Shaping a minibinder against a CopG family ribbon-helix-helix protein

We start with a helical minibinder of 82 residues that lays its third and fourth helices against a largely hydrophobic, helical surface. That surface belongs to our target, a ribbon-helix-helix protein of the CopG family from Enterobacterales.

Target sequence: MSKNRQMNIRLSDADYEKIQSIASKTNRTVSELLRDHINKIAVKDSEPERIRNINLNRINANLNMIAKWVNTHKELADSLKVIELLINIERQVKEL

Starting design: SAVEEFLEDLQSFDEEDIKKLSKEQVAALIVLIIGLTIVIKLIEKGYDSIADKLLSLLLIVAKKHFPNHPKITKSVNAIENQ

The predicted pose of the binder on its target:
């Protein structure tokens, strides 16, 4: 197969260092790495990504409530509240 | 990992270990077991930042409710030194 097309990519300094390190470790050019792995590039479906972000927001909200509990004096009733919040987080993690 | 070992240690508490605990400590133990299970799942799914946040809260819970428990203190120290 001929290699007749080219493209330009702008990279952060961190991404640049990362790809150069991988190229050095594998004795391959960056171009060879990209060509060898092109079939592994995944396209994220926007609806699953939106649902994932909703669940992440819910997890963060529950973690903030747990942090508030941890920063105050706790009675048994407060611990049961934390257990409830953790069960909610577990459900939300399953959907990630 | 140190998190997995901590969870295993907590899950190994038998009836005699639990009888020595206050009701508040039993609730804290349940918090720790459920929470560490979630931390492990978050790490497995690649959400390390969220996992670290939850883990930090759980270590505070462990120190508050089990300050003089040698086994739990050892596990907390092992996690904090990683």
């Amino acid at each position: 197969m001929s290699k007749n097309r080219q493209m330009n990519i702008r990279l952060s300094d961190a991404d640049y260092e990362k790809i150069q390190s991988i190229a050095s470790k594998t004795n391959r050019t960056v171009s060879e790495l990209l060509r060898d792995h092109i079939n592994k590039i995944a396209v994220k479906d926007s609806e699953p990504e939106r649902i994932r972000n909703i669940n992440l927001n819910r997890i963060n909200a529950n973690l903030n409530m747990i942090a508030k509990w941890v920063n105050t004096h706790k009675e048994l009733a407060d611990s049961l509240k934390v257990i409830e919040l953790l069960i909610n987080i577990e459900r939300q993690v399953k959907e990630l | 990992s140190a998190v997995e070992e901590f969870l295993e240690d907590l899950q190994s508490f038998d009836e005699e270990d639990i009888k020595k605990l206050s009701k508040e400590q039993v609730a804290a133990l349940i918090v720790l077991i459920i929470g560490l299970t979630i931390v492990i799942k978050l790490i497995e799914k690649g959400y390390d930042s969220i996992a670290d946040k939850l883990l930090s809260l759980l270590l505070i819970v462990a120190k508050k409710h089990f300050p003089n428990h040698p086994k739990i203190t050892k596990s907390v120290n092992a996690i904090e030194n990683q």

From binder helix 3, I30, V31, I34, I38 and L42 cover a strip of the target running from V82 to V93. From helix 4, K53, L54, L57, I60 and V61 cover a second strip, from target L63 to V70. In the loop between them, binder Y47 rests on target L56 and L96. All the structures and binding outcomes here come from computation, and none from measurement. We compare each mutant with the working design, the best one so far.

We begin with V31K/I38D/I50E/L57F, and predicted affinity is far lower. Binder V31 and I38 originally sit against hydrophobic target residues, including L86, and I50 grazes target I59 and L63. Burying a charge costs it its surrounding water, so three new charges here are plausibly harmful. But the mutant cannot be placed reliably on the target, and no single replacement can be blamed.

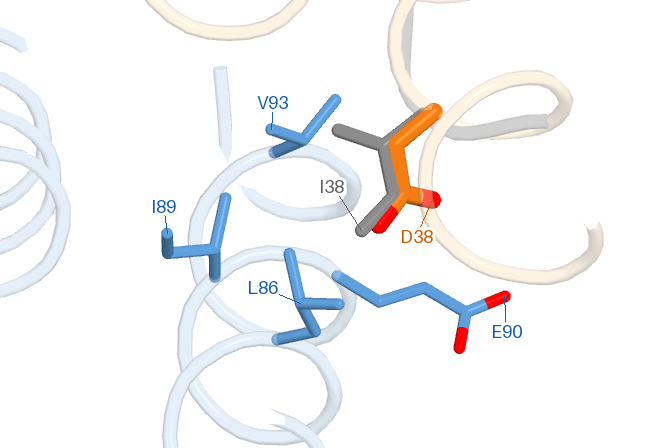
I38D, overlaid on the earlier design's pose, with the old side chain in gray, the new one in orange and target L86, I89, E90 and V93 in blue. These views use one predicted model apiece and draw its polar contacts as dashes; the text counts only contacts that most of the models share.

With K41Q, in helix 3, predicted affinity is essentially unchanged. The lysine forms a salt bridge with target E90, whereas glutamine only brushes E90 and V93. That bridge seems to contribute little overall, although contacts elsewhere also shift. We keep the lysine.

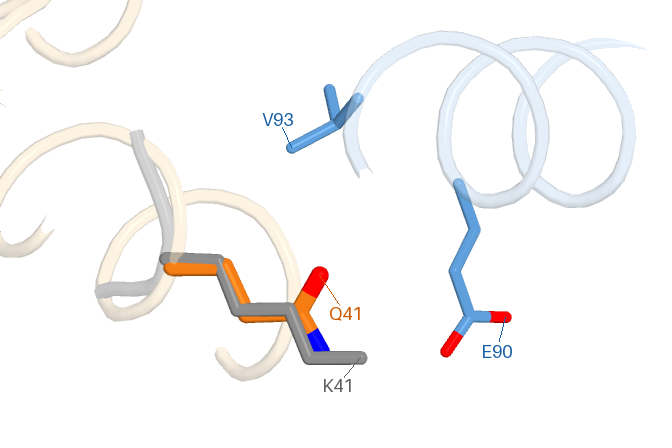
K41Q beside target E90 and V93.

Next comes Y47D/L54I/L57M/N77D, and the modelled interaction gets much weaker, with no dependable bound arrangement. The replacements remove the aromatic ring that lies on target L56 and L96, and reshape two leucines that cover target L63, I66, A67 and V70. Either change could matter. Binder N77, in helix 5, has no lasting contact to lose.

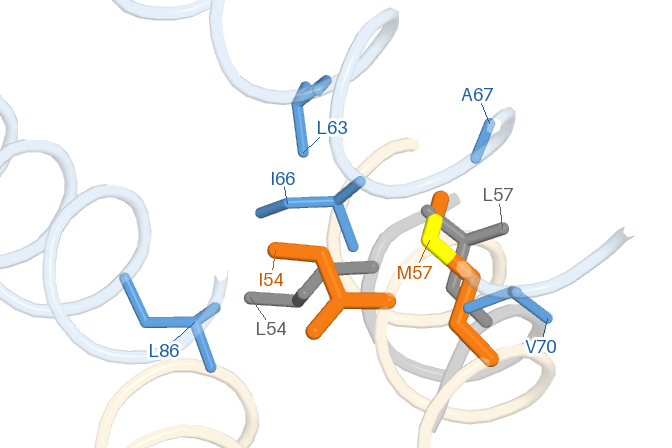
L57M and L54I with target L63, I66, A67, V70 and L86.

For A27R/L42F/L57A/H65D, predicted affinity is again far lower. Alanine at binder position 57 offers much less than leucine to target I66, A67 and V70, while phenylalanine at 42 adds bulk near target V93. Two charges also arrive at the rim. These are only possible causes, since the mutant's placement is uncertain.

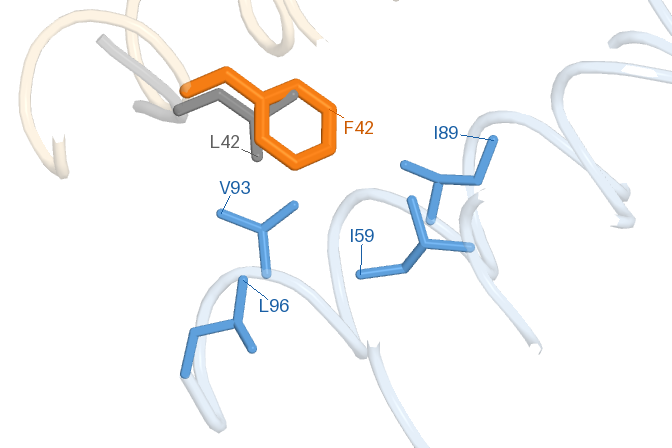
L42F among target I59, I89, V93 and L96.

E24Q/V31K/K45R/I60V makes the modelled interaction much weaker and yields no trustworthy complex. Like the first mutant, it puts lysine where a valine meets target V82, I83 and L86. That casts suspicion on a charge at binder position 31, though I60V also shortens a side chain lying on target V70.

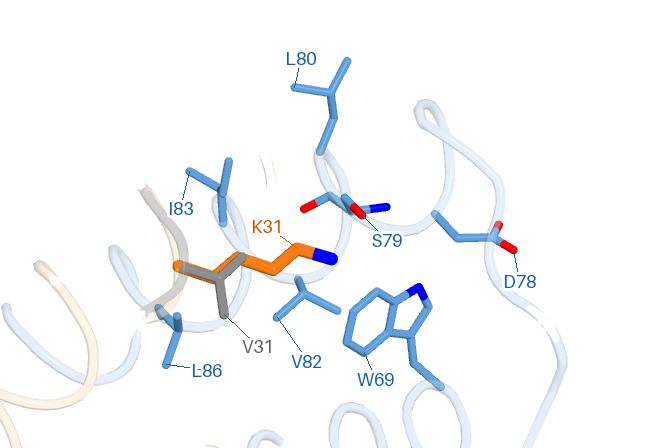
V31K, overlaid on the earlier design's pose, near target W69, S79, V82, I83 and L86.

With K23R/I34V/K45G/L54E, predicted affinity is far lower, and the new contacts cannot be read with confidence. Binder L54 normally leans on target L63, a poor partner for glutamate. The mutant also trims the side chain on target L86 and replaces one on target V93 with glycine, which tends to loosen helices. Any of these could contribute.

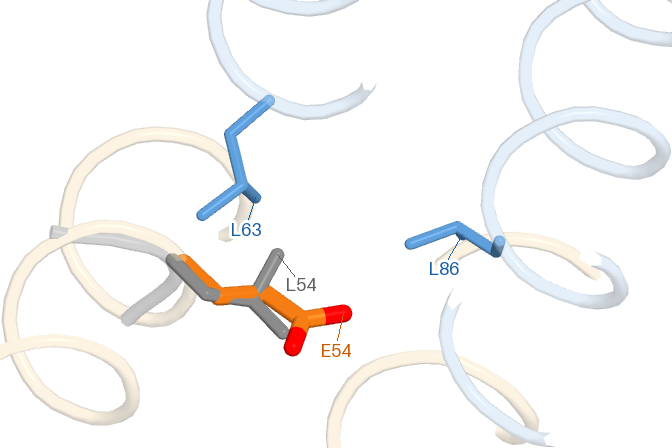
L54E near target L63 and L86.

K64E, in helix 4, leaves the modelled interaction about as strong as before. Lysine donates a hydrogen bond to the backbone of target V70; glutamate instead lies against target H73 and hydrogen bonds to it. This looks like an even trade, and the starting sequence remains our working design.

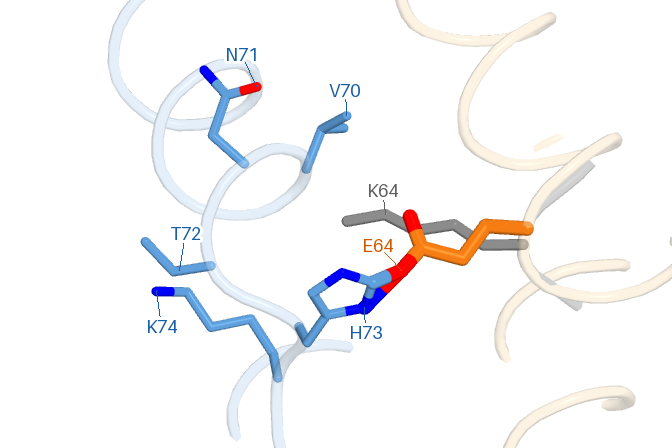
K64E alongside target V70, H73 and K74.

Now V31M, and the modelled interaction gets stronger. From helix 3, valine reaches target V82, I83 and L86. Methionine keeps those partners and extends to target W69 and S79, while binder V61 loses its contact with W69. A longer, flexible, nonpolar side chain probably fills the space between the two target strips better. We carry V31M forward into the working design.

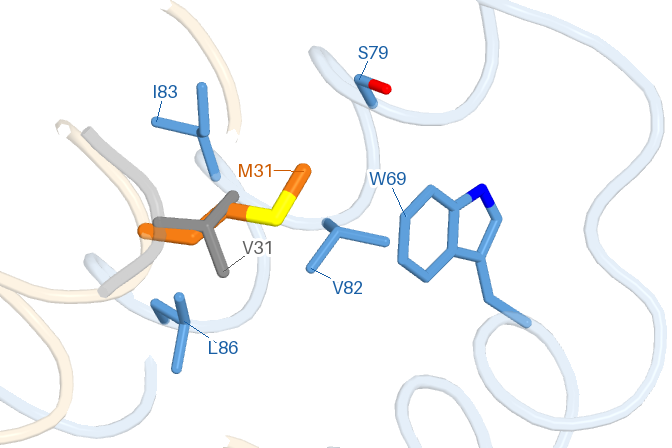
V31M among target W69, S79, V82, I83 and L86.

On that background, A27S/Y47W/L57V/H65F gives lower predicted affinity. The tryptophan keeps target L56 and L96 and adds R52, and the phenylalanine settles on target W69, which histidine only grazed. Valine still meets target A67, and serine remains peripheral. These contacts do not explain the decline, and we keep none of the replacements.

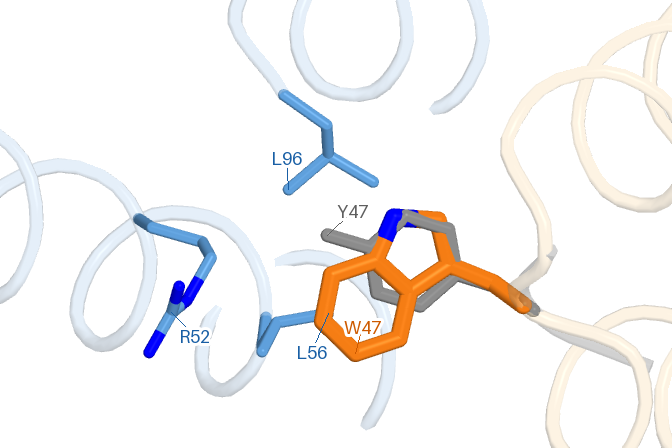
Y47W with target R52, L56 and L96.

K53R, in helix 4, makes no appreciable difference to predicted affinity. Both side chains lie along target L63 and hydrogen bond to target N64. Each has a nonpolar stem and a charged tip, which apparently do the same job. The working design stays as it is.

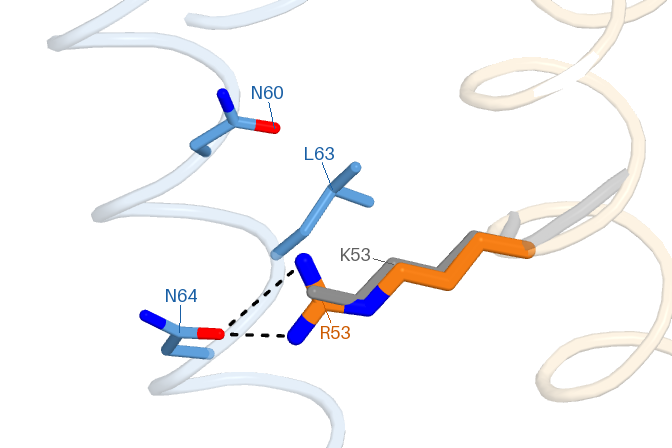
K53R beside target N60, L63 and N64.

For D9E/M31I/K53R/N77K, predicted affinity also holds roughly level. Isoleucine touches the same target residues as methionine, including W69 and S79, suggesting that either can serve at binder position 31. Arginine preserves the lysine's contacts, and binder positions 9 and 77 stay off the interface. Helix 4 gains some packing without evident benefit, so we continue with V31M alone.

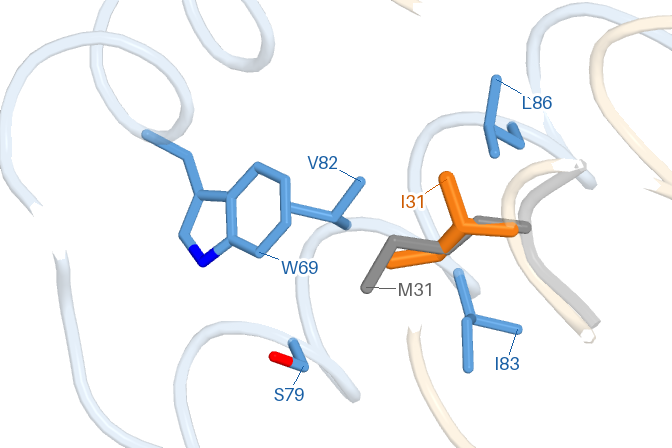
M31I among target W69, S79, V82, I83 and L86.

The modelled interaction gets much weaker with E24D/I30H/L42V/L54A. Histidine gives up the isoleucine's hold on target I83, and alanine scarcely reaches target L63, where leucine made good contact. The aspartate sits near target E75, another negative charge, while valine retains target V93. Lost packing on both helices, perhaps with some repulsion, is a reasonable explanation.

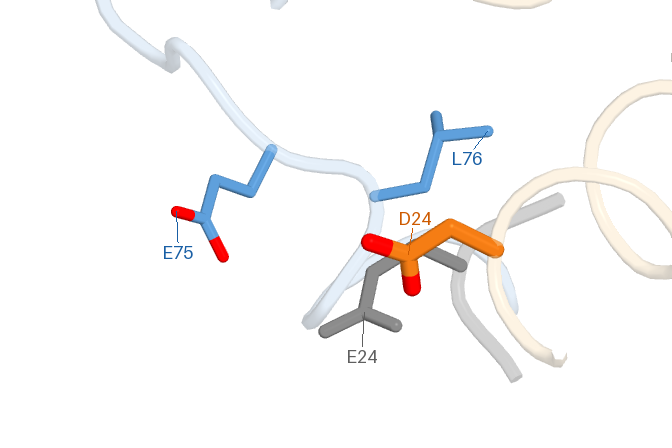
E24D near target E75 and L76.

With T37S/K53R/K64D/H65F, predicted affinity is far higher. In the working design, binder K64 and H65 only skim the target. Now aspartate forms a salt bridge with K74, in a target loop, and phenylalanine nestles against target W69 and K74. Arginine keeps target L63 and N64, and serine drops a marginal contact with target E90. Elsewhere, binder K45 gains a hydrogen bond to the backbone of target V93, and binder L57 meets target V70.

The neighbouring acid and aromatic ring offer an attractive explanation, since together they complement both the tip and the stem of the target lysine. Yet neither is tested alone, and H65F has already appeared in a mutant that fared worse. All four replacements join V31M in the working design.

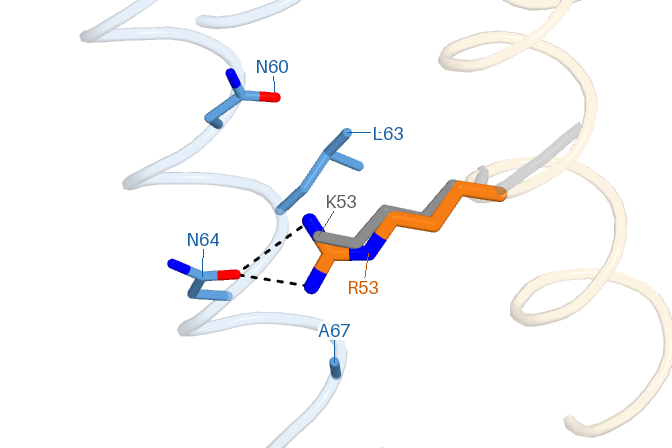
K53R with target N60, L63, N64 and A67.

A27V/I34Q/K45R/F65Y makes the modelled interaction weaker. Glutamine still lies on target L86 and I87, but brings a polar amide to a hydrophobic patch. Arginine loses the lysine's hydrogen bonds to the backbone of target V93 and L96, and tyrosine keeps target W69 but lets go of K74. Valine remains peripheral, so the cost may be shared among the other three.

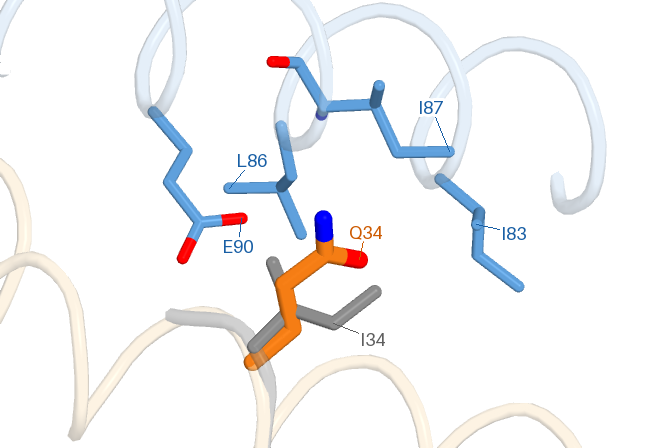
I34Q beside target I83, L86, I87 and E90.

Predicted affinity is far lower for K45M/Y47W/L57F/F65Y. Methionine touches target L96 but cannot supply the lysine's hydrogen bonds. All three new aromatic residues add contacts, with binder F57 spreading onto target L63 and I66. The lost bonds or awkward bulk may be responsible; either way, touching more of the target does not guarantee a better prediction.

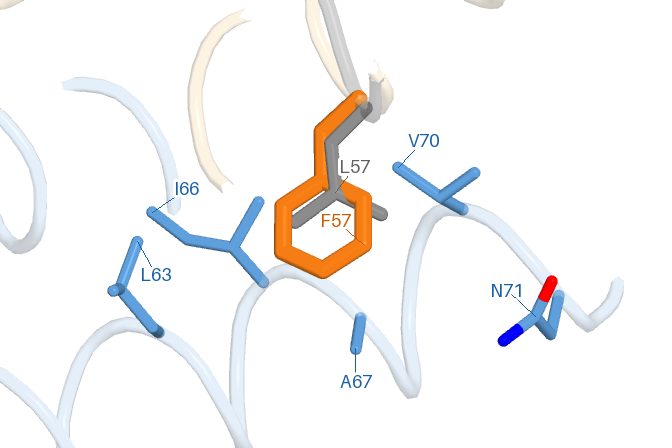
L57F among target L63, I66, A67, V70 and N71.

For M31V/I38L/L42A/D64K, the modelled interaction gets much weaker. Valine retreats from target W69, S79 and L86, and lysine exchanges the salt bridge with target K74 for a hydrogen bond to the backbone of V70. Leucine at binder position 38 shifts from target L86 toward V93, which the new alanine hardly reaches. Undoing V31M, a benefit on its own, probably explains part of the loss.

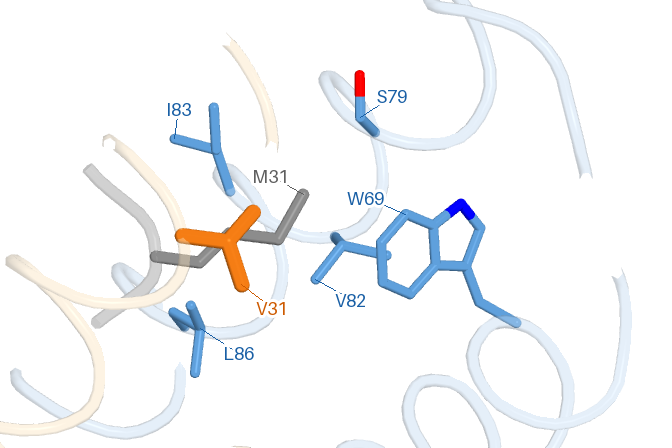
M31V with target W69, S79, V82, I83 and L86.

L42W, a single replacement in helix 3, gives far lower predicted affinity. Leucine rests on target V93, and tryptophan additionally reaches target I59 and I89. However, binder K45 loses its hydrogen bond to target L96, and binder Y47 comes off target L56. The large ring appears to make room for itself at its neighbours' expense.

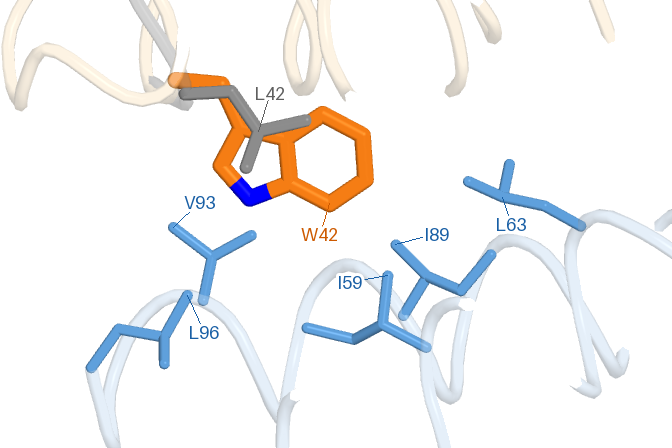
L42W among target I59, L63, I89, V93 and L96.

With K41R, the modelled interaction hardly changes. Arginine lies on target V93 just as lysine does in the working design, although binder K45 loses its hydrogen bond to that residue's backbone. Together with K41Q, this suggests that position 41 tolerates different long, polar side chains. We retain lysine.

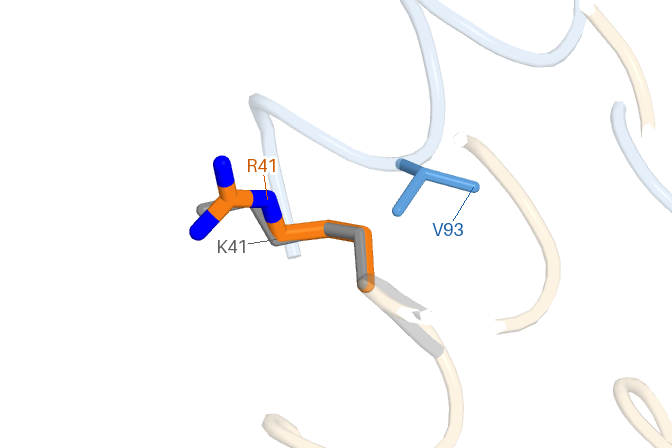
K41R beside target V93.

L42A leaves predicted affinity about where it was. Alanine gives up most of the leucine's contact with target V93, while binder K45 picks up target K94 and binder I50 picks up target I59, perhaps in compensation. Position 42 thus seems to tolerate shrinking much better than enlargement. The leucine stays.

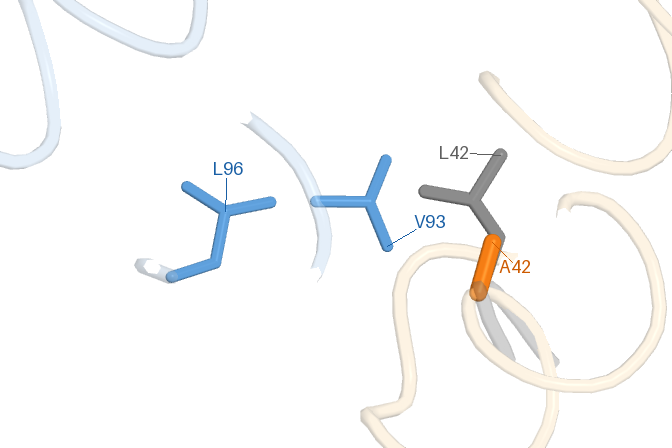
L42A near target V93 and L96.

The best design overall is V31M/T37S/K53R/K64D/H65F, with a confidently modelled interface and far higher predicted affinity than the start.

Final design: SAVEEFLEDLQSFDEEDIKKLSKEQVAALIMLIIGLSIVIKLIEKGYDSIADRLLSLLLIVAKDFFPNHPKITKSVNAIENQ

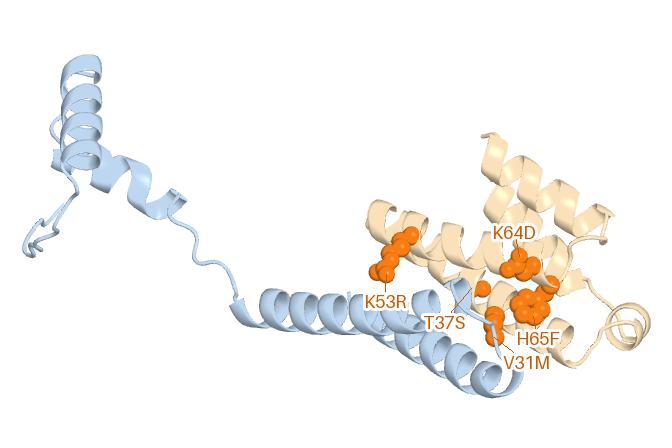
The whole final complex, with the target in pale blue, the binder in pale orange and the side chains that differ from the start as orange spheres.

So what does this target want from a binder? The predictions favor hydrophobic coverage of both its strips. On binder helix 3, I30, I34 and I38 cover the surface around target I83, L86 and I89. Position 31 does best with a nonpolar side chain that also reaches target W69: methionine, or apparently isoleucine. On binder helix 4, L54, L57 and I60 cover target L63, A67 and V70, while Y47 in the binder's loop covers target L56 and L96.

Around that core, the predictions favor lysine at binder position 45, bonding to the target's C-terminal backbone, and either lysine or arginine at 53, bonding to target N64. They also favor aspartate at 64 with phenylalanine at 65, facing target K74 and W69. The evidence for that pair, as for K45 and most of the core, comes from combined replacements. Binder position 41 is forgiving.

The clearest thing to avoid is the bulk of tryptophan at binder position 42. The combined mutants also argue against charged or polar residues at 30, 31, 34, 38 and 54, and against cutting L54 or L57 down to alanine. What the predictions favor is a closely fitted nonpolar core, with charges at its edge where the target offers them a partner.